# Designing a minibinder against a putative gamma-glutamylcyclotransferase

The target is a putative gamma-glutamylcyclotransferase from the flowering plant group Pentapetalae. Its site for the binder combines a largely hydrophobic helical surface with a neighbouring pocket bordered by aromatic and acidic residues.

Target sequence, possibly one domain of the protein: MSVKLNCVGGGETHNVFVYGSLLADEVVHTLLKRVPPTAPAILHDYHRFKIKGRVYPAILPVQNNKVNGRVLLGISGVELDILDEFEDVEYTRTDVEVSLKDKSEKLQVCAYVWSNPNDPNLNAEWDFEVSNHAIFLISIFSSQNQYNSQMFWGQKRNIK

Starting design, a 64-residue minibinder: SEEEERLKEMRRKMKEVRPILEEHKSNPEMTLEELKSRVLSFNLNDEELHQVRYEIIKVFGYSV

Co-folded model of the target and the binder:
């Protein structure tokens, strides 16, 4: 099914690169009440940092670094407003270019980039494993948790 | 209305659930099984379970 992009007089759709908690379908579904199509992707010349005191990461430009993540495809304007509100002022939505992992293709997308480039609370590398307990919590309260929990954890680990 | 009463009941349940989530966040001795048992004791329907997941995201500050 085709996604409407830049339609005359119609609504716009957006592609959003995610690299932290939104790598989890259960988190995406909780926020948007659906899971959009996704594509694995790499954001070049960025680094994914651990934030002191937080379980979620931040990205900032860093030469010769890369961030593995995925693109959420066909996000509506309303859905983008939901994501903007969820990310608050700590992140700035920024136009970036990603490379799609399964193709020799680049895509212009939005990403949530840390708003303070000189933040002393950012360090080394974010470890997805620090989020595992809390992400697993979300899956426990799924209405269909018995069939999703094992698959969910496996997919998350494979993305790293 | 029926919708108003449904929303009132859901809000009432979430007021009970939030402190349990906060307690789990601050207390490493509280097991996942204890959390699950205490939260599910409120006889949650699918819509209310969805709201619990949203509350978890808010309490634990998940993002990006």
């Amino acid at each position: 099914m085709s996604v409407k992009l830049n339609c005359v007089g119609g609504g716009e759709t957006h592609n959003v690169f995610v690299y932290g908690s939104l790598l989890a379908d259960e988190v995406v579904h909780t926020l948007l009440k659906r899971v959009p199509p996704t594509a694995p992707a790499i954001l070049h010349d960025y680094h994914r940092f651990k934030i002191k005191g937080r379980v979620y990461p931040a990205i900032l430009p860093v030469q010769n670094n890369k961030v593995n993540g995925r693109v959420l495809l066909g996000i509506s304007g309303v859905e983008l407003d939901i994501l903007d509100e969820f990310e608050d002022v700590e992140y700035t939505r920024t136009d970036v270019e990603v490379s799609l992992k399964d193709k020799s293709e680049k895509l212009q997308v939005c990403a949530y980039v840390w708003s303070n480039p000189n933040d002393p609370n950012l360090n080394a590398e974010w470890d997805f494993e620090v989020s595992n307990h809390a992400i697993f919590l979300i899956s426990i309260f799924s209405s269909q948790n018995q069939y999703n929990s094992q698959m969910f954890w496996g997919q998350k680990r494979n993305i790293k | 209305s029926e919708e108003e009463e449904r929303l009132k009941e859901m809000r009432r349940k979430m007021k009970e659930v939030r402190p349990i989530l906060e307690e789990h966040k601050s207390n490493p001795e509280m097991t996942l099984e204890e959390l699950k048992s205490r939260v599910l004791s409120f006889n949650l329907n699918d819509e209310e379970l969805h709201q619990v997941r949203y509350e978890i995201i808010k309490v634990f500050g998940y993002s990006v």

Every structure and outcome here is computed rather than measured. Each candidate adds replacements to the best design so far, and only those of a better-ranking candidate are kept. Residues belong to the binder unless identified as the target's.

## The helices and the end of the tail

Problem: What do Arg53Thr and Tyr54Leu, both in helix 3, do together?

Solution: Computed binding goes down. Arg53 lies against target Ile138, Phe141 and Ser142 and hydrogen-bonds to the Phe141 backbone, while Tyr54 meets target Leu31. The candidate cannot be placed reliably. Shorter side chains may lose that reach, but this pair cannot separate their effects.

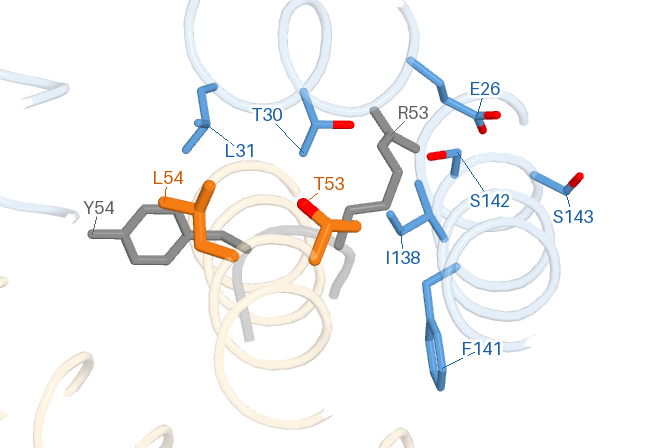
Arg53Thr and Tyr54Leu near target Leu31 and Phe141, with old side chains gray, new ones orange and target residues blue. Dashes in these pictures mark polar contacts in a single prediction; the text follows the consensus of the predictions, so the two can differ.

Problem: How do Ser63Thr and Val64Ile fare in the C-terminal tail?

Solution: The pair ranks worse. Ser63 hydrogen-bonds to target Ser21 and Glu87. Val64 nestles among target Tyr19, Pro57 and Tyr91, pairing its backbone with that of target Tyr19 and Gly20. The new arrangement is uncertain, though added methyl groups could disturb these bonds.

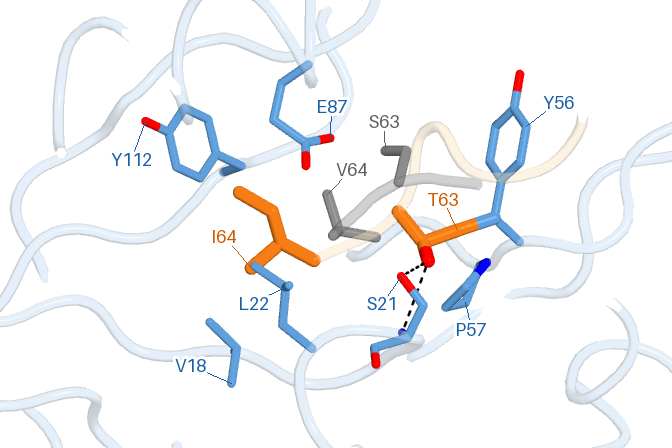
Ser63Thr and Val64Ile beside target Ser21, Pro57 and Glu87.

Problem: What follows from His24Asn in helix 1?

Solution: It is predicted to be deleterious. His24 hydrogen-bonds to target His133 and touches target Leu137. No dependable complex emerges with asparagine, which is also polar but may lack the ring's reach and packing surface.

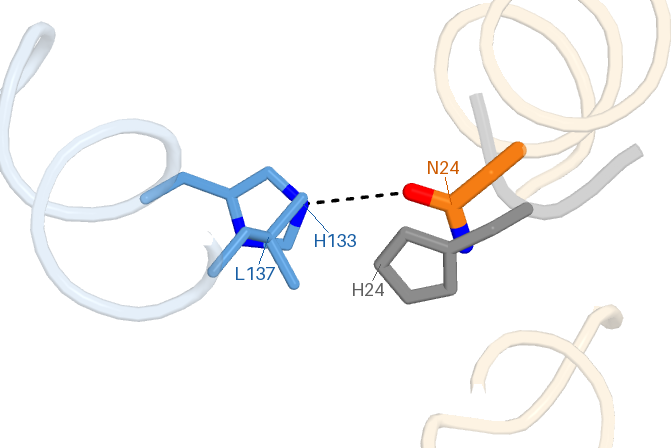
His24Asn with target His133 and Leu137.

Problem: How does Leu49Tyr in helix 3 compare?

Solution: It underperforms in silico. Leu49 joins Val39, Leu40 and Val52 around target Phe141. Tyrosine's contacts are unresolved, but its larger, hydroxyl-bearing ring may crowd this hydrophobic cluster.

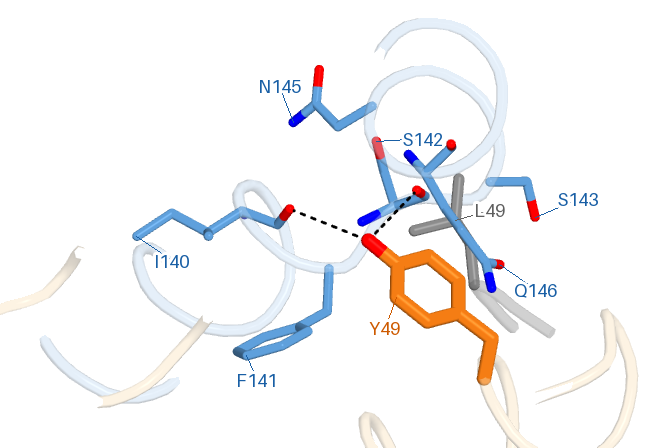
Leu49Tyr near target Ile140, Phe141 and Ser142.

Problem: What happens with Ser63Lys and Val64Gln in the tail?

Solution: Together they are predicted to be neutral, and neither is kept. Lys63 forms a salt bridge with target Glu90 but loses serine's hydrogen bond to target Glu87. Gln64 extends the backbone bonding to target Ser21 and Leu22 while leaving target Pro57. Tyr62 also loses its hydrogen bond to target Ala134, so gains and losses may cancel.

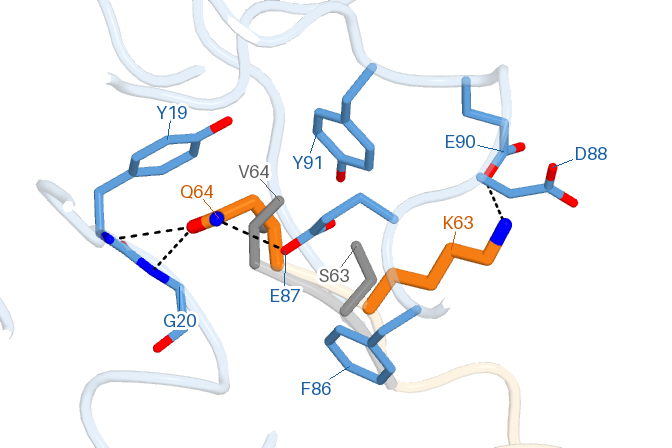
Ser63Lys and Val64Gln among target Tyr19, Glu87, Glu90 and Tyr91.

Problem: What does Val64Glu do at the tail's tip?

Solution: The candidate is predicted to bind more weakly. Valine's fit against target Tyr19, Pro57 and Tyr91 gives way to an uncertain placement. Since glutamine is tolerated alongside Lys63, negative charge near target Glu87 seems a likelier cause than size.

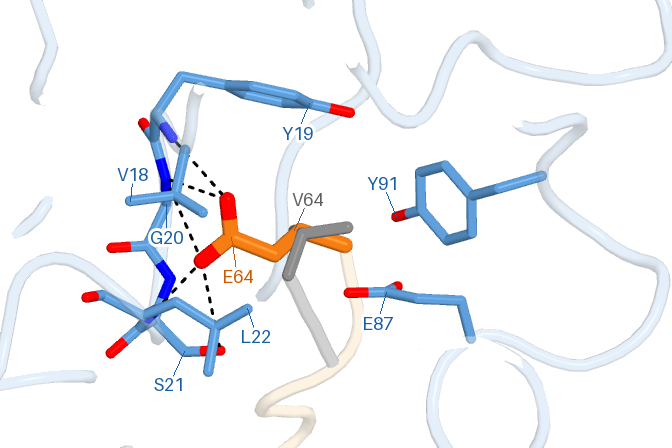
Val64Glu with target Tyr19, Glu87 and Tyr91.

Problem: What is the effect of Asp46Lys, early in helix 3?

Solution: Computed binding falls. Asp46 touches target Ser143, and the lysine version yields no trustworthy complex. That contact alone does not explain the result.

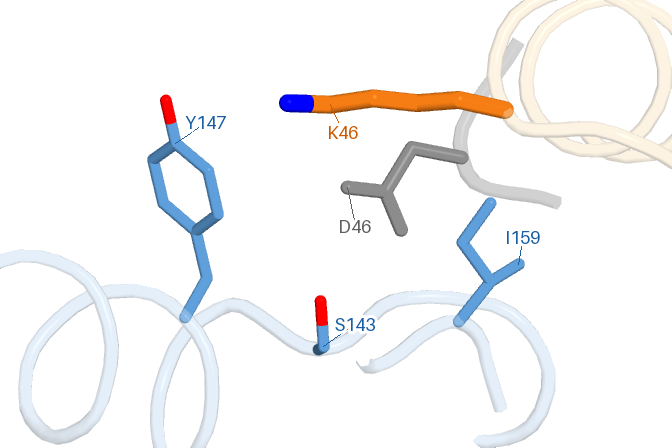
Asp46Lys near target Ser143, Tyr147 and Ile159.

## The tail loop and helices 1 and 3

Problem: How does Tyr62Leu in the tail fare?

Solution: It is predicted to be beneficial and is carried forward. Tyrosine contacts target Val55 and Ala134, hydrogen-bonding to the latter's backbone. Leucine gives up that bond and sits against target Ser21 and Ala134. Meanwhile Phe60 gains contact with target Ala134, and Val64 with target Tyr112, suggesting that the smaller side chain lets its neighbours settle closer.

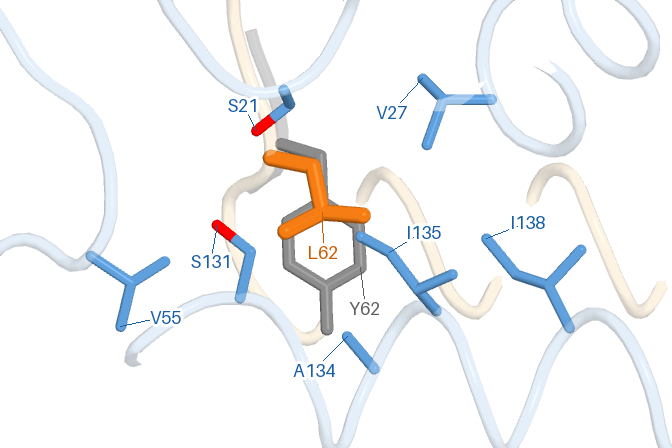
Tyr62Leu beside target Ser21, Val55 and Ala134.

Problem: What comes of His50Lys in helix 3 with Gly61Leu in the tail?

Solution: This candidate ranks far worse than the best design so far. His50 rests against target Thr30 and Lys33 and hydrogen-bonds to the Thr30 backbone, while Gly61 only grazes target Val55 and Tyr56. The new contacts cannot be assigned. Losing histidine's bond, adding charge near target Lys33 or removing glycine's flexibility could each contribute.

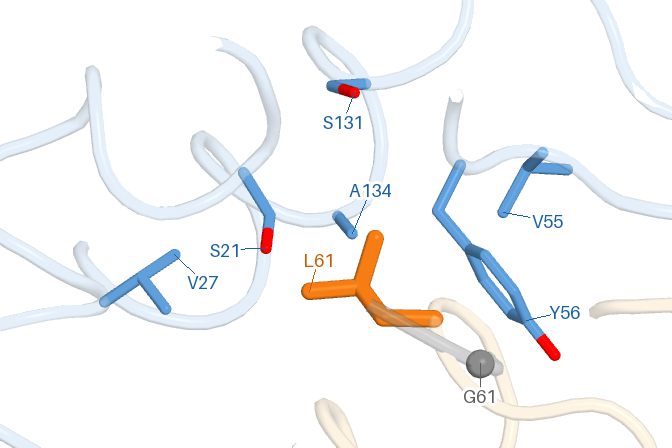
Gly61Leu near target Val55 and Tyr56.

Problem: How does helix 1 respond to His24Met?

Solution: Predicted binding weakens. His24 still hydrogen-bonds to target His133, whereas the methionine candidate has no well-defined placement. Taken with asparagine's result, this suggests that neither polarity nor bulk alone substitutes for the polar ring.

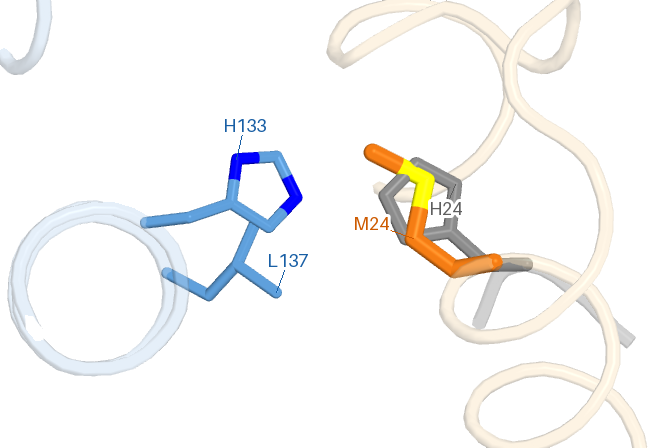
His24Met with target His133 and Leu137.

Problem: Where does Arg53His, in helix 3, rank?

Solution: It ranks worse. Arginine now spans target Thr30, Ile138, Phe141 and Ser142 and retains its bond to the Phe141 backbone. Histidine's position is uncertain, but like threonine it is probably too short to cover that stretch.

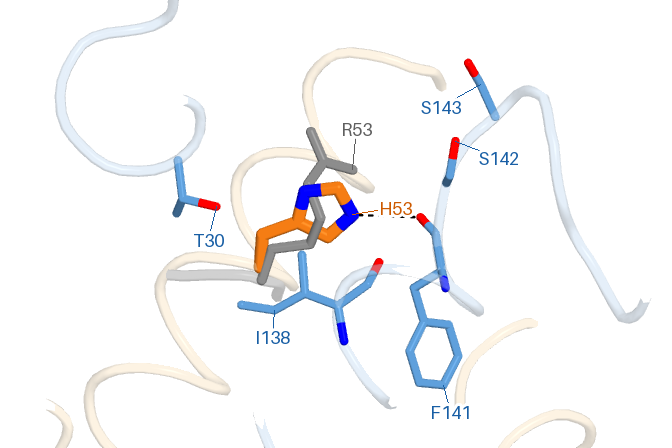
Arg53His among target Thr30, Ile138, Phe141 and Ser142.

Problem: What do Gly61Lys and Ser63Lys do in the tail?

Solution: The candidate is predicted to bind more tightly, and both lysines join Leu62. Lys61 leans on target Tyr56, which glycine only brushes. Lys63 keeps the backbone bonds to target Ser21, hydrogen-bonds to the backbone of target Phe86 and Glu87, and forms a salt bridge with target Glu90. A long, positive side chain plausibly suits this acidic rim, though the credit belongs to the pair.

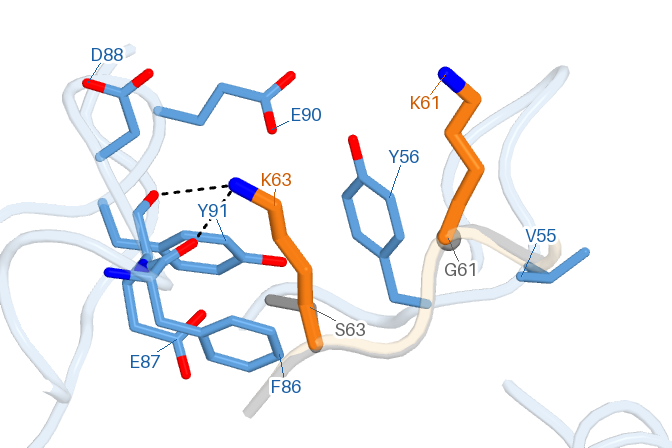
Gly61Lys and Ser63Lys with target Tyr56, Phe86, Glu87 and Glu90.

Problem: What does the charge reversal Lys63Glu do?

Solution: Computed binding drops sharply. Glutamate cannot reproduce lysine's salt bridge to target Glu90 or donate its side-chain hydrogen bonds. No reliable complex is obtained, but repulsion from target Glu87, Asp88 and Glu90 is a reasonable inference.

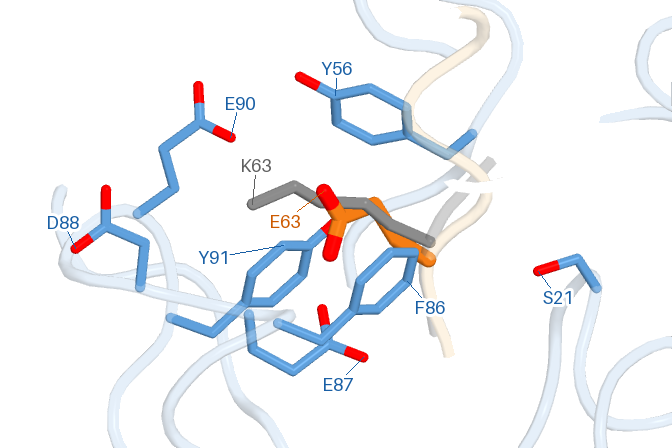
Lys63Glu near target Glu87, Asp88 and Glu90.

## Hydrophobic contacts from helix 2 to the tail

Problem: How does Leu32Val in helix 2 compare?

Solution: It outperforms the best design so far in silico and is kept. Leucine at this stage touches target Phe136 and Ile140, whereas valine touches target Phe136 and Leu137. The compact side chain may seat better on this hydrophobic helix face.

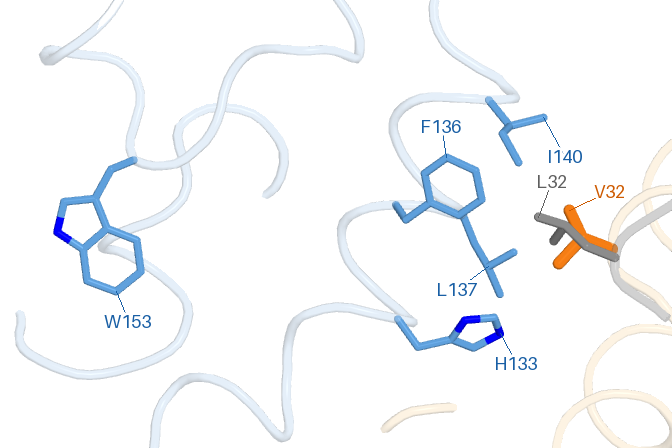
Leu32Val beside target Phe136, Leu137 and Ile140.

Problem: What results from Leu35Met in helix 2 with Lys61Glu in the tail?

Solution: The ranking is about the same, so neither is adopted. Met35 keeps leucine's contact with target Leu137 and adds target Phe141. Glu61 lies against target Tyr56 as lysine does. Charge may matter less at 61 than at 63, although the replacements could offset each other.

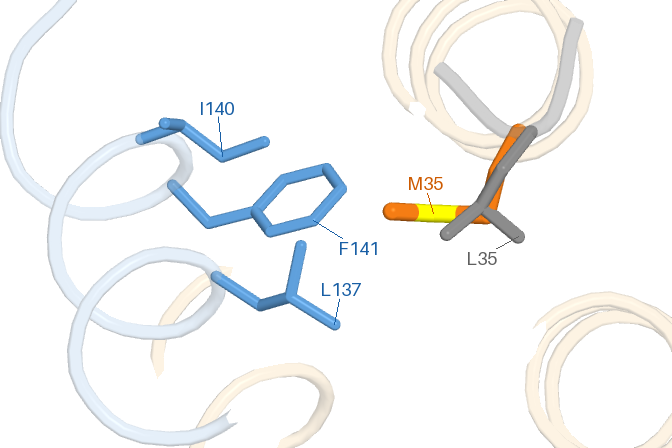
Leu35Met with target Leu137, Ile140 and Phe141.

Problem: What does Leu62Ile do in the tail?

Solution: It is predicted to be deleterious. Isoleucine retains target Ser21 and Ala134 and adds target Val27. However, Lys61 leaves target Tyr56, and Lys63 trades its hydrogen bond to target Phe86 for packing. Branching nearer the backbone may shift the tail unfavorably.

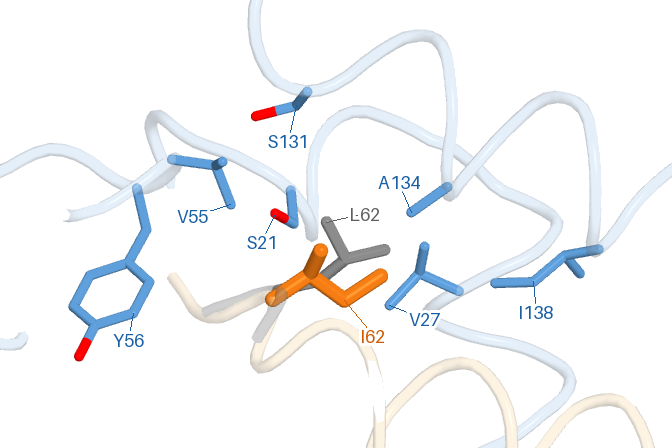
Leu62Ile near target Ser21, Val27, Tyr56 and Ala134.

Problem: How does Tyr54Leu in helix 3 fare alone?

Solution: Computed binding is essentially unchanged, and tyrosine stays. Leucine keeps the contact with target Thr30 but loses target Leu31, while Leu35 gains target Phe141. The ring seems dispensable, which points to Arg53Thr in the earlier pair, although the surrounding design differs.

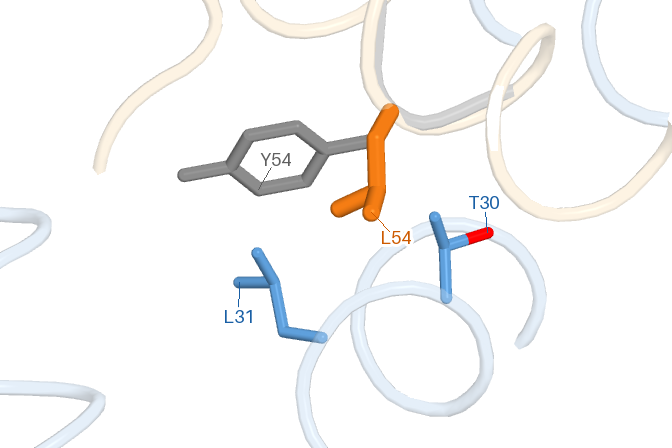
Tyr54Leu with target Thr30 and Leu31.

## The whole interface

The best design overall carries Leu32Val, Gly61Lys, Tyr62Leu and Ser63Lys. It ranks far better than the start, and its interface is predicted with confidence.

Final sequence: SEEEERLKEMRRKMKEVRPILEEHKSNPEMTVEELKSRVLSFNLNDEELHQVRYEIIKVFKLKV

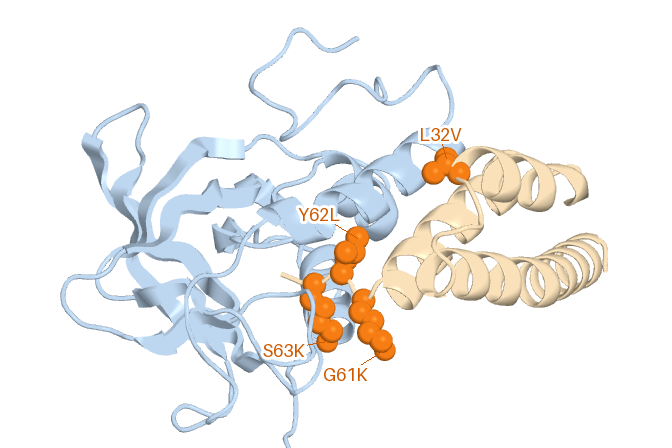
The final complex, with the target pale blue, the binder pale orange and side chains that differ from the start as orange spheres.

The predictions favor a hydrophobic face over target Phe136, Leu137, Ile138 and Phe141, supplied by Val32, Leu35, Val39, Leu40, Leu49, Val52, Ile56, Ile57 and Phe60. Valine is preferred to leucine at 32, and leucine to tyrosine at 49. Around that face, they favor hydrogen-bonding histidine at 24, long-reaching arginine at 53, aspartate over lysine at 46 and, less certainly, histidine at 50. Position 54 accepts tyrosine or leucine.

In the tail, the predictions favor backbone bonding to target Tyr19, Gly20 and Ser21, with leucine rather than tyrosine or isoleucine at 62, lysines together at 61 and 63, and compact valine at 64. They argue against shortening the side chain at 53, combining Lys50 with Leu61, or placing glutamate at 63 or 64 beside the target's acidic rim.